Scientist: The surface this binder covers is a mostly helical face of a MerR family transcriptional regulator, with both charged and hydrophobic side chains.

The target sequence is: MLIAEFARETGLPRETVRFYVRRGLLHPQQGIKGGSRPYQIFGDKDVELARIIRVHQALGSSLSEIGDMIADYTQDADNPDRTRTLLSDHIARLEQQRHEIDGMLAFLRSKLDWMAQQKGPPPKFSDFA

The starting minibinder is: MESVEMQILKAAAFDMGFTYEDYLEFLADDGGGEDKPDFQKNLKESEAKHAPKIILMDYIFNN

The predicted pose of the binder on its target:
Amino acid sequence: MLIAEFARETGLPRETVRFYVRRGLLHPQQGIKGGSRPYQIFGDKDVELARIIRVHQALGSSLSEIGDMIADYTQDADNPDRTRTLLSDHIARLEQQRHEIDGMLAFLRSKLDWMAQQKGPPPKFSDFA
Amino acid sequence: MESVEMQILKAAAFDMGFTYEDYLEFLADDGGGEDKPDFQKNLKESEAKHAPKIILMDYIFNN
């Protein structure tokens, strides 16, 4: 499929698709069908790669990390220990984010209580972080 | 401490599904003359979307 259909099927902007190709994360074939300009032909493998990239970006991975992970999988063999480590690292990042959100909520609730009573100094976020 | 501007850029990166560093590289990419990123438009749209909330929260958290 050409880039316009690929972008629609994957839900990615065309500029993002071209960036993934330039970064070496997607490997479309080049064709000159019916014209003088080269163009890119995306296959089902590229659709699968794009979905993998998006899942891992949503989990906070960099494109460099995703590229290394894809290269390791292509080189051979499922490595369940590597997969377990990746999952554990993502879980730890999410748990840390939840902890930080909890601190922000505690601060905001404390500030609302202070505004209602206005006794003493206002709370400082540094006390909750 | 992150500046409001840095927070806005990170929010823009997140909207596109990128880490901050990857977003900066994405914005610097010329697209090979096709479908190239419009850095100023993308930043201005993200600033308009995120800046009011980020500025308000920064004020609340520091005062």

Colleague: All structures and effects here come from computation, with no experimental measurement. Each variant carries substitutions in the binder and is compared with the parent sequence, the best design up to that point.

Scientist: Is the binder improved by glutamine in place of Glu34?

Colleague: It appears not; predicted binding hardly changes. A salt bridge to target Arg18 becomes a hydrogen bond, and binder Asp35 loses its salt bridge to target Arg14. These charge pairs seem dispensable here.

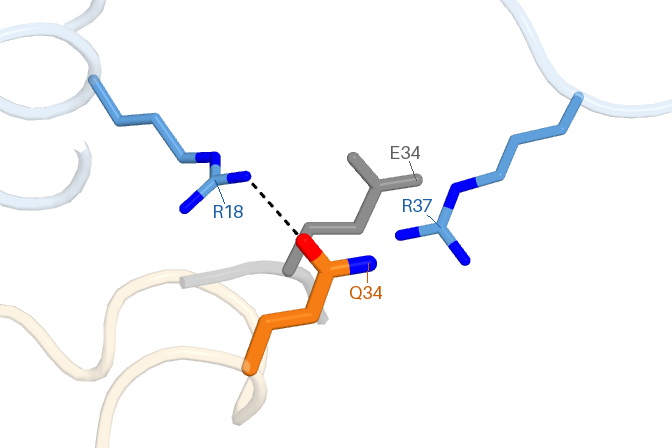
Glutamine (orange) in place of Glu34 (gray), with target Arg18 and Arg37 in blue. Only one of the repeated predictions is pictured each time, with dashes for its possible hydrogen bonds; the text counts only contacts that most of the models share.

Scientist: Does tyrosine in place of Glu25 favour binding or disfavour it?

Colleague: It strongly favours predicted binding, and this becomes the parent sequence. The local contacts don't explain why: glutamate lies against target Phe19 and pairs with Arg23, while tyrosine only grazes both. The gain may come from binder Phe14, which now settles against target Arg54 and Gln57.

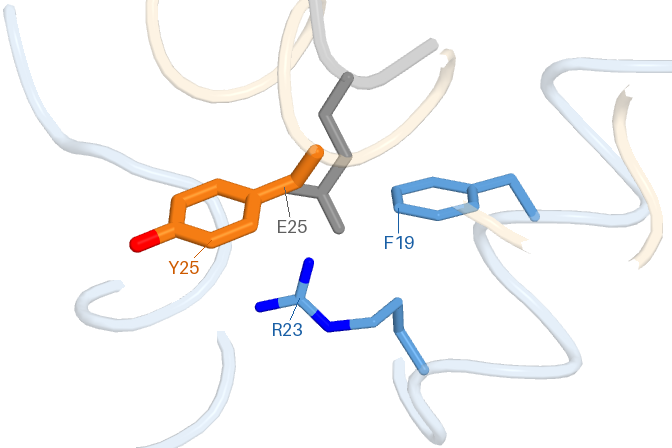
Tyrosine in place of Glu25, with target Phe19 and Arg23.

Scientist: True or false: asparagine in place of Gly17, with isoleucine in place of Phe61, weakens binding.

Colleague: True, predicted binding is far weaker, with no reliable docked arrangement. In the parent, Gly17's backbone hydrogen-bonds to target Tyr20 and Gln57, and Phe61 rests on target Met104, Phe107, Leu108 and Phe125. A side chain at 17 may crowd the loop, though either substitution could be responsible.

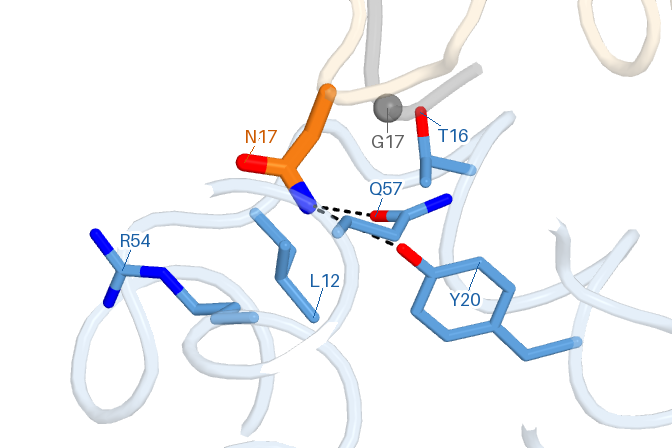
Asparagine in place of Gly17, with target Thr16, Tyr20, Arg54 and Gln57.

Scientist: Does tyrosine in place of Gly17, with tryptophan in place of Gly31, help or hurt?

Colleague: It hurts badly in the prediction, which again cannot place the binder with confidence. Gly31 only skims target Arg22 in the parent. Both variants that replace Gly17 fare alike, suggesting that its close backbone approach leaves little room, although neither isolates it.

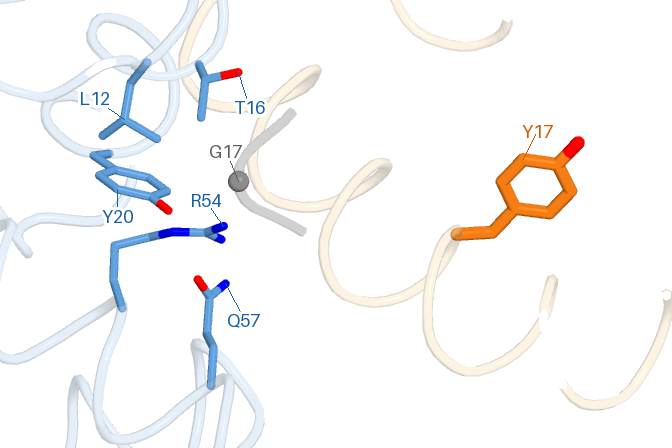
Tyrosine in place of Gly17, laid onto the parent's pose, with target Thr16, Tyr20, Arg54 and Gln57.

Scientist: Is the binder improved by lysine in place of Phe14 and tyrosine in place of His50?

Colleague: It appears not; modelled binding worsens sharply. Phe14 lies against target Arg54, Gln57 and Ala58, whereas lysine finds no lasting partner, perhaps repelled by the arginine. Neither residue at 50 keeps contact with the target, so position 14 is the likelier cause.

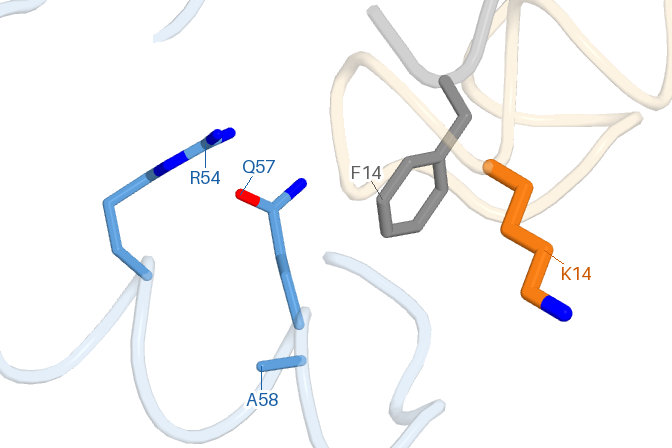
Lysine in place of Phe14, with target Arg54, Gln57 and Ala58.

Scientist: Do leucine in place of Met16 and asparagine in place of Thr19 favour binding or disfavour it?

Colleague: They favour it in the prediction, and both are carried forward. Leucine keeps methionine's contacts with target Pro13 and Thr16. Threonine only brushes target Gln57 and Ser61, but asparagine's amide hydrogen-bonds to their backbone. That is a plausible source of the gain, though leucine may contribute.

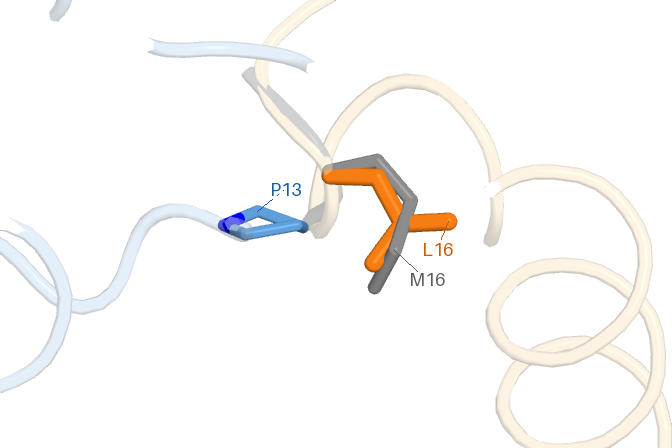
Leucine in place of Met16, with target Pro13.

Scientist: True or false: lysine in place of Ile60 makes this a weaker binder.

Colleague: True, it is predicted to be much weaker, and no trustworthy complex emerges. Ile60's backbone hydrogen-bonds to target Lys111. Lysine could offer the same backbone, so the trouble may be a positive charge near that target lysine, or lost hydrophobic support for the binder's helix.

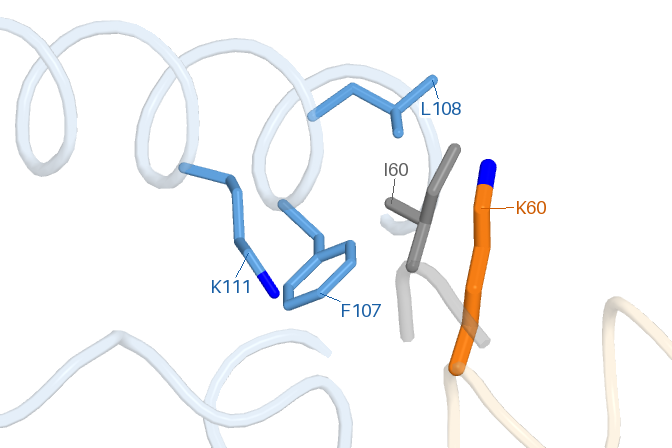
Lysine in place of Ile60, with target Phe107, Leu108 and Lys111.

Scientist: Does threonine in place of Asn19, with arginine in place of Asn42, help or hurt?

Colleague: Neither, as modelled, so the parent sequence stands. Position 19 loses its hydrogen bonds to the target's backbone. Position 42 trades a hydrogen bond to target Glu15 for one to the backbone of target Gly11, and leans on nearby Pro13. The changes may offset each other, or both be minor.

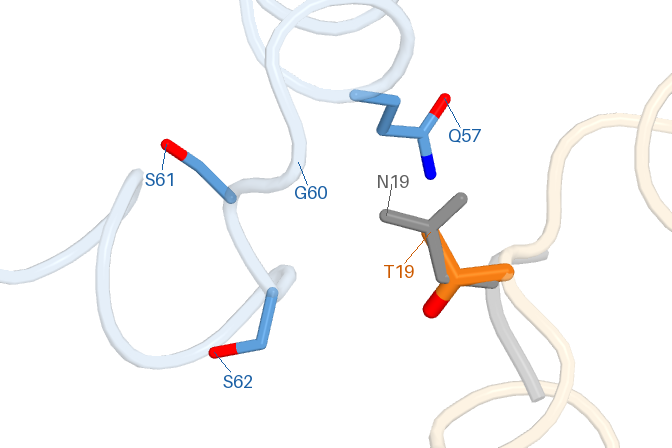
Threonine in place of Asn19, with target Gln57, Gly60, Ser61 and Ser62.

Scientist: Is the binder improved by serine in place of Asp35 and leucine in place of Phe61?

Colleague: It appears not; computed binding stays level. Serine gives up salt bridges to target Arg18 and Arg22, and leucine reaches only Phe107 and Phe125 of the target's hydrophobic patch. New contacts elsewhere, with target Glu15 and Pro13, may compensate.

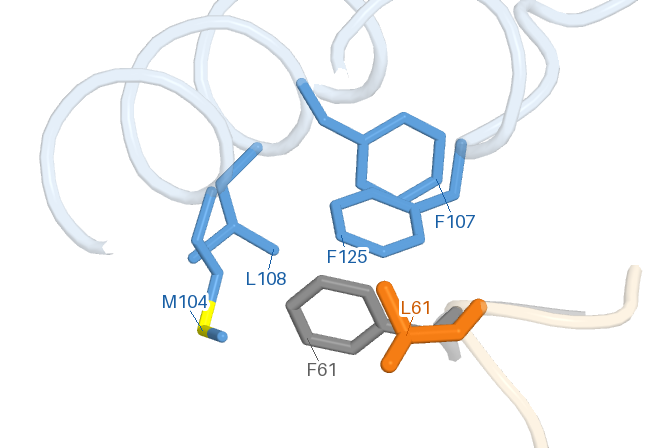
Leucine in place of Phe61, with target Met104, Phe107, Leu108 and Phe125.

Scientist: Do glutamate in place of Tyr25 and lysine in place of Asp38 favour binding or disfavour it?

Colleague: They favour predicted binding, and both enter the parent sequence. Tyrosine, by now resting on target Phe19 and Arg23, gives way to a salt bridge with that arginine. Lysine lies against target Glu15, which aspartate hardly reaches, plausibly improving the charge match. Since tyrosine beats glutamate in the earlier background, either Lys38 supplies the gain or the preference at 25 depends on context.

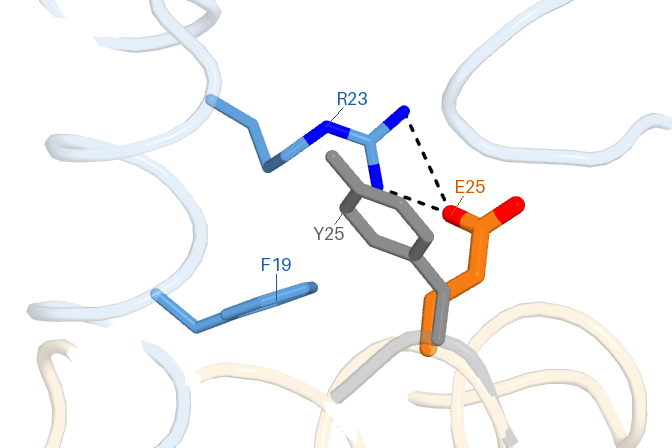
Glutamate in place of Tyr25, with target Phe19 and Arg23.

Scientist: True or false: leucine in place of Phe18 weakens binding.

Colleague: False; predicted binding barely shifts. Leucine still meets target Thr16 and Phe19, while losing the ring's contacts with target Tyr20 and Leu63. A smaller hydrophobic side chain seems sufficient in this loop, but the parent keeps phenylalanine.

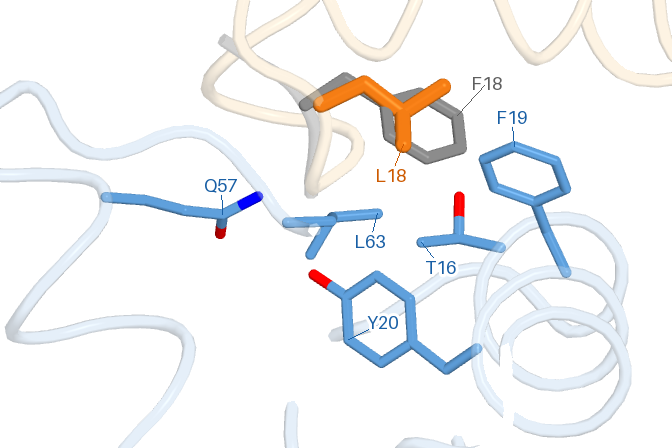
Leucine in place of Phe18, with target Thr16, Phe19, Tyr20 and Leu63.

Scientist: Does leucine in place of Phe26, with aspartate in place of Gly32, help or hurt?

Colleague: It hurts predicted binding greatly. Local contacts offer little explanation, since position 26 still meets target Phe19 and position 32 still grazes target Arg22. Contacts with target Pro13, Tyr20 and Gln57 are lost elsewhere, hinting that the binder sits differently.

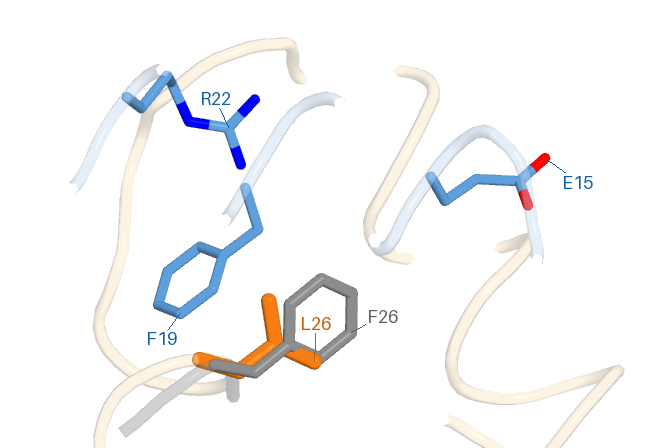
Leucine in place of Phe26, with target Glu15, Phe19 and Arg22.

Scientist: Is the binder improved by serine in place of Glu21 and valine in place of Phe61?

Colleague: It appears not; expected binding is much the same. Either residue at 21 merely skims target Ser62, and valine retains only target Phe125. With leucine and valine both tolerated at 61, the earlier loss with isoleucine more probably stems from the accompanying Gly17 substitution.

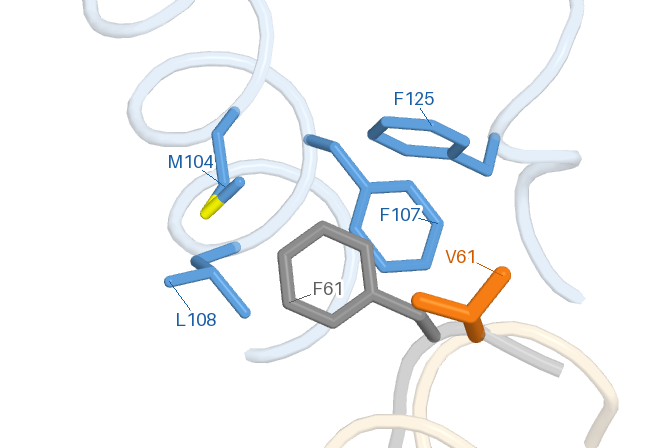
Valine in place of Phe61, with target Met104, Phe107, Leu108 and Phe125.

Scientist: Do methionine in place of Phe14 and isoleucine in place of Phe26 favour binding or disfavour it?

Colleague: They strongly disfavour it in the model. Methionine keeps the backbone hydrogen bond to target Arg54 and still touches Gln57, but loses the ring's packing against target Arg54 and Ala58. Isoleucine still meets target Phe19. Losing either broad aromatic face could account for the drop.

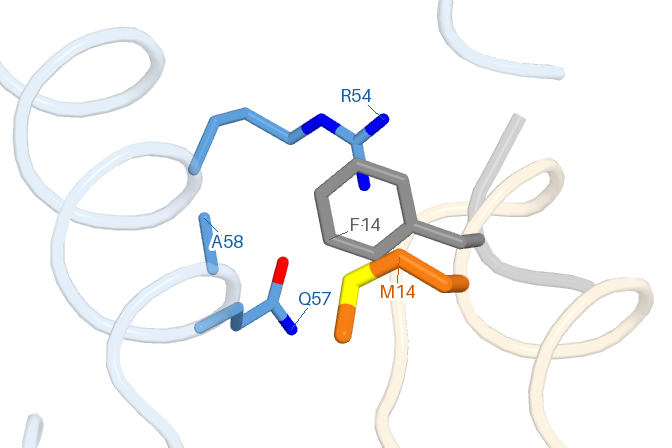
Methionine in place of Phe14, with target Arg54, Gln57 and Ala58.

Scientist: True or false: leucine in place of Gly32 makes a weaker binder.

Colleague: False; computed binding scarcely moves, and glycine stays. Leucine adds packing against target Phe19 and Arg22, but binder Asp29 loses contact with the former and binder Asp35 its salt bridge to the latter. The loop appears to accept bulk by exchanging contacts.

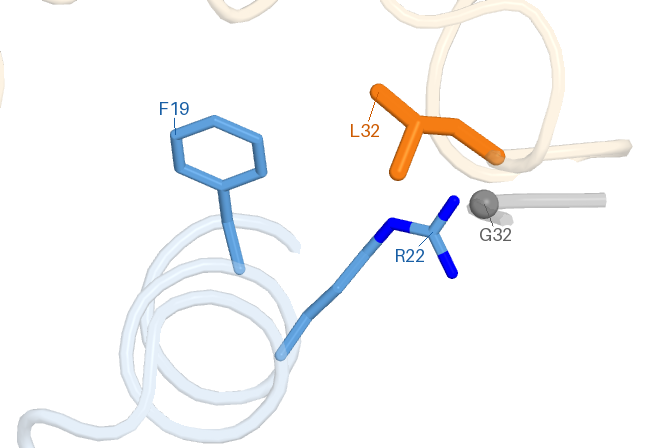
Leucine in place of Gly32, with target Phe19 and Arg22.

Scientist: Does valine in place of Phe26, with aspartate in place of Gly32, help or hurt?

Colleague: It hurts, by prediction. Valine still touches target Phe19 and aspartate hardly reaches target Arg22, but binder Phe18 loses target Tyr20, and binder Asp22 its bond to target Gln57. Every variant replacing Phe26 loses that bond, so the ring may help seat its helix. None changes Phe26 alone, however, and Asp32 may share the blame.

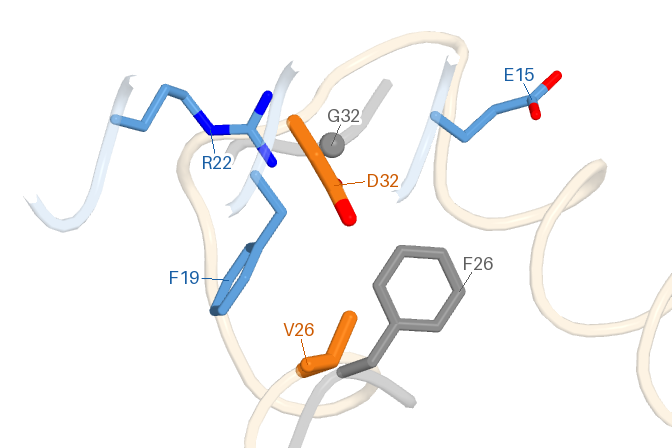
Valine in place of Phe26 and aspartate in place of Gly32, with target Glu15, Phe19 and Arg22.

Scientist: Is the binder improved by isoleucine in place of Asp29 and tryptophan in place of Asp35?

Colleague: It appears not; predicted binding worsens. Both aspartates pair with target Arg22, and Asp35 also with target Arg18. Isoleucine only brushes Arg22, and tryptophan makes no lasting contact. Since the variant with serine at 35 holds level, the cost may lie in losing Asp29, losing both charges, or adding bulk.

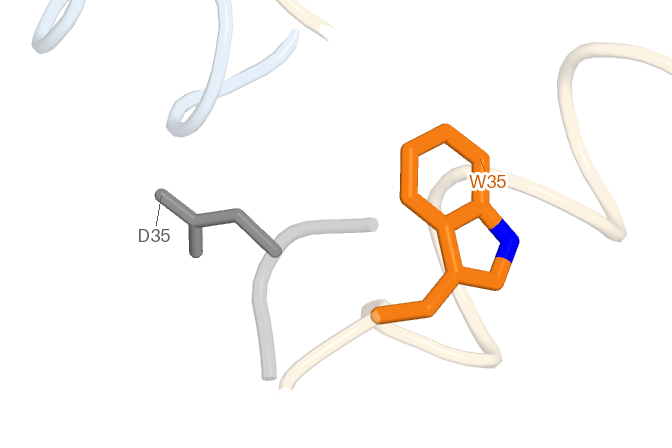
Tryptophan in place of Asp35, with the parent laid onto the variant's pose and no target residue near enough to draw.

Scientist: Does leucine in place of Asp22 favour binding or disfavour it?

Colleague: It heavily disfavours predicted binding, leaving no dependable placement for the binder. Aspartate sits against target Ser62 and Leu63, hydrogen-bonding to the latter's backbone and to target Gln57. Leucine's side chain cannot make those bonds, which probably removes a polar anchor.

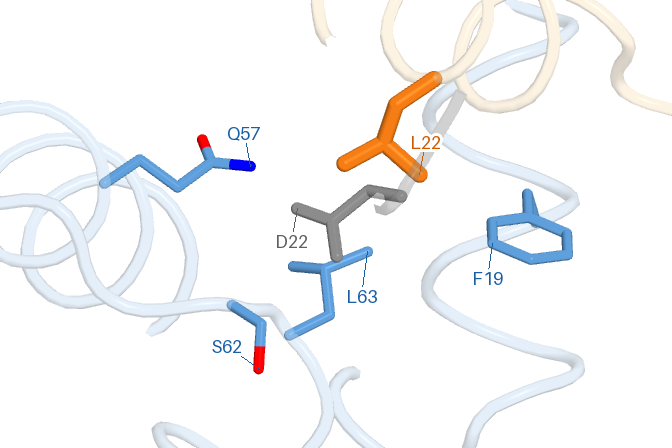
Leucine in place of Asp22, laid onto the parent's pose, with target Phe19, Gln57, Ser62 and Leu63.

Scientist: Which design ranks best overall?

Colleague: The one with leucine in place of Met16, asparagine in place of Thr19 and lysine in place of Asp38, with position 25 back at glutamate. It is predicted to bind far better than the start, with a confidently modelled interface.

Its sequence is: MESVEMQILKAAAFDLGFNYEDYLEFLADDGGGEDKPKFQKNLKESEAKHAPKIILMDYIFNN

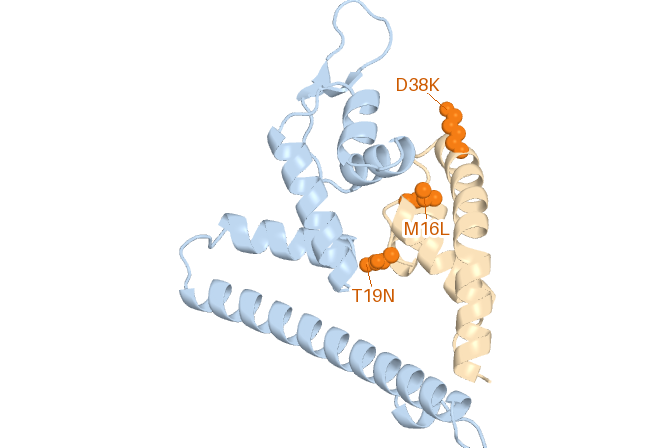
The whole final complex, with the target pale blue, the binder pale orange and side chains that differ from the start as orange spheres.

Scientist: So what does this target want from a binder?

Colleague: The predictions favour a close fit around target Gln57: an aromatic ring at binder position 14, glycine at 17 and a hydrogen-bonding aspartate at 22. Against target Phe19, they favour phenylalanine at 26 and accept phenylalanine or leucine at 18. Leu16 with Asn19 is a helpful pair, as is Glu25 with Lys38, which sets opposite charges beside target Arg23 and Glu15. Some acidic character at 29 or 35 seems to suit the target's arginines, while the patch around target Phe125 accepts smaller hydrophobic residues at 61.

The clearest things to avoid are leucine at 22 and lysine at 60, each predicted to be very costly alone. The predictions also argue against replacing binder Phe14, Gly17 or Phe26, though that evidence comes from paired substitutions, and against making both 29 and 35 bulky and hydrophobic.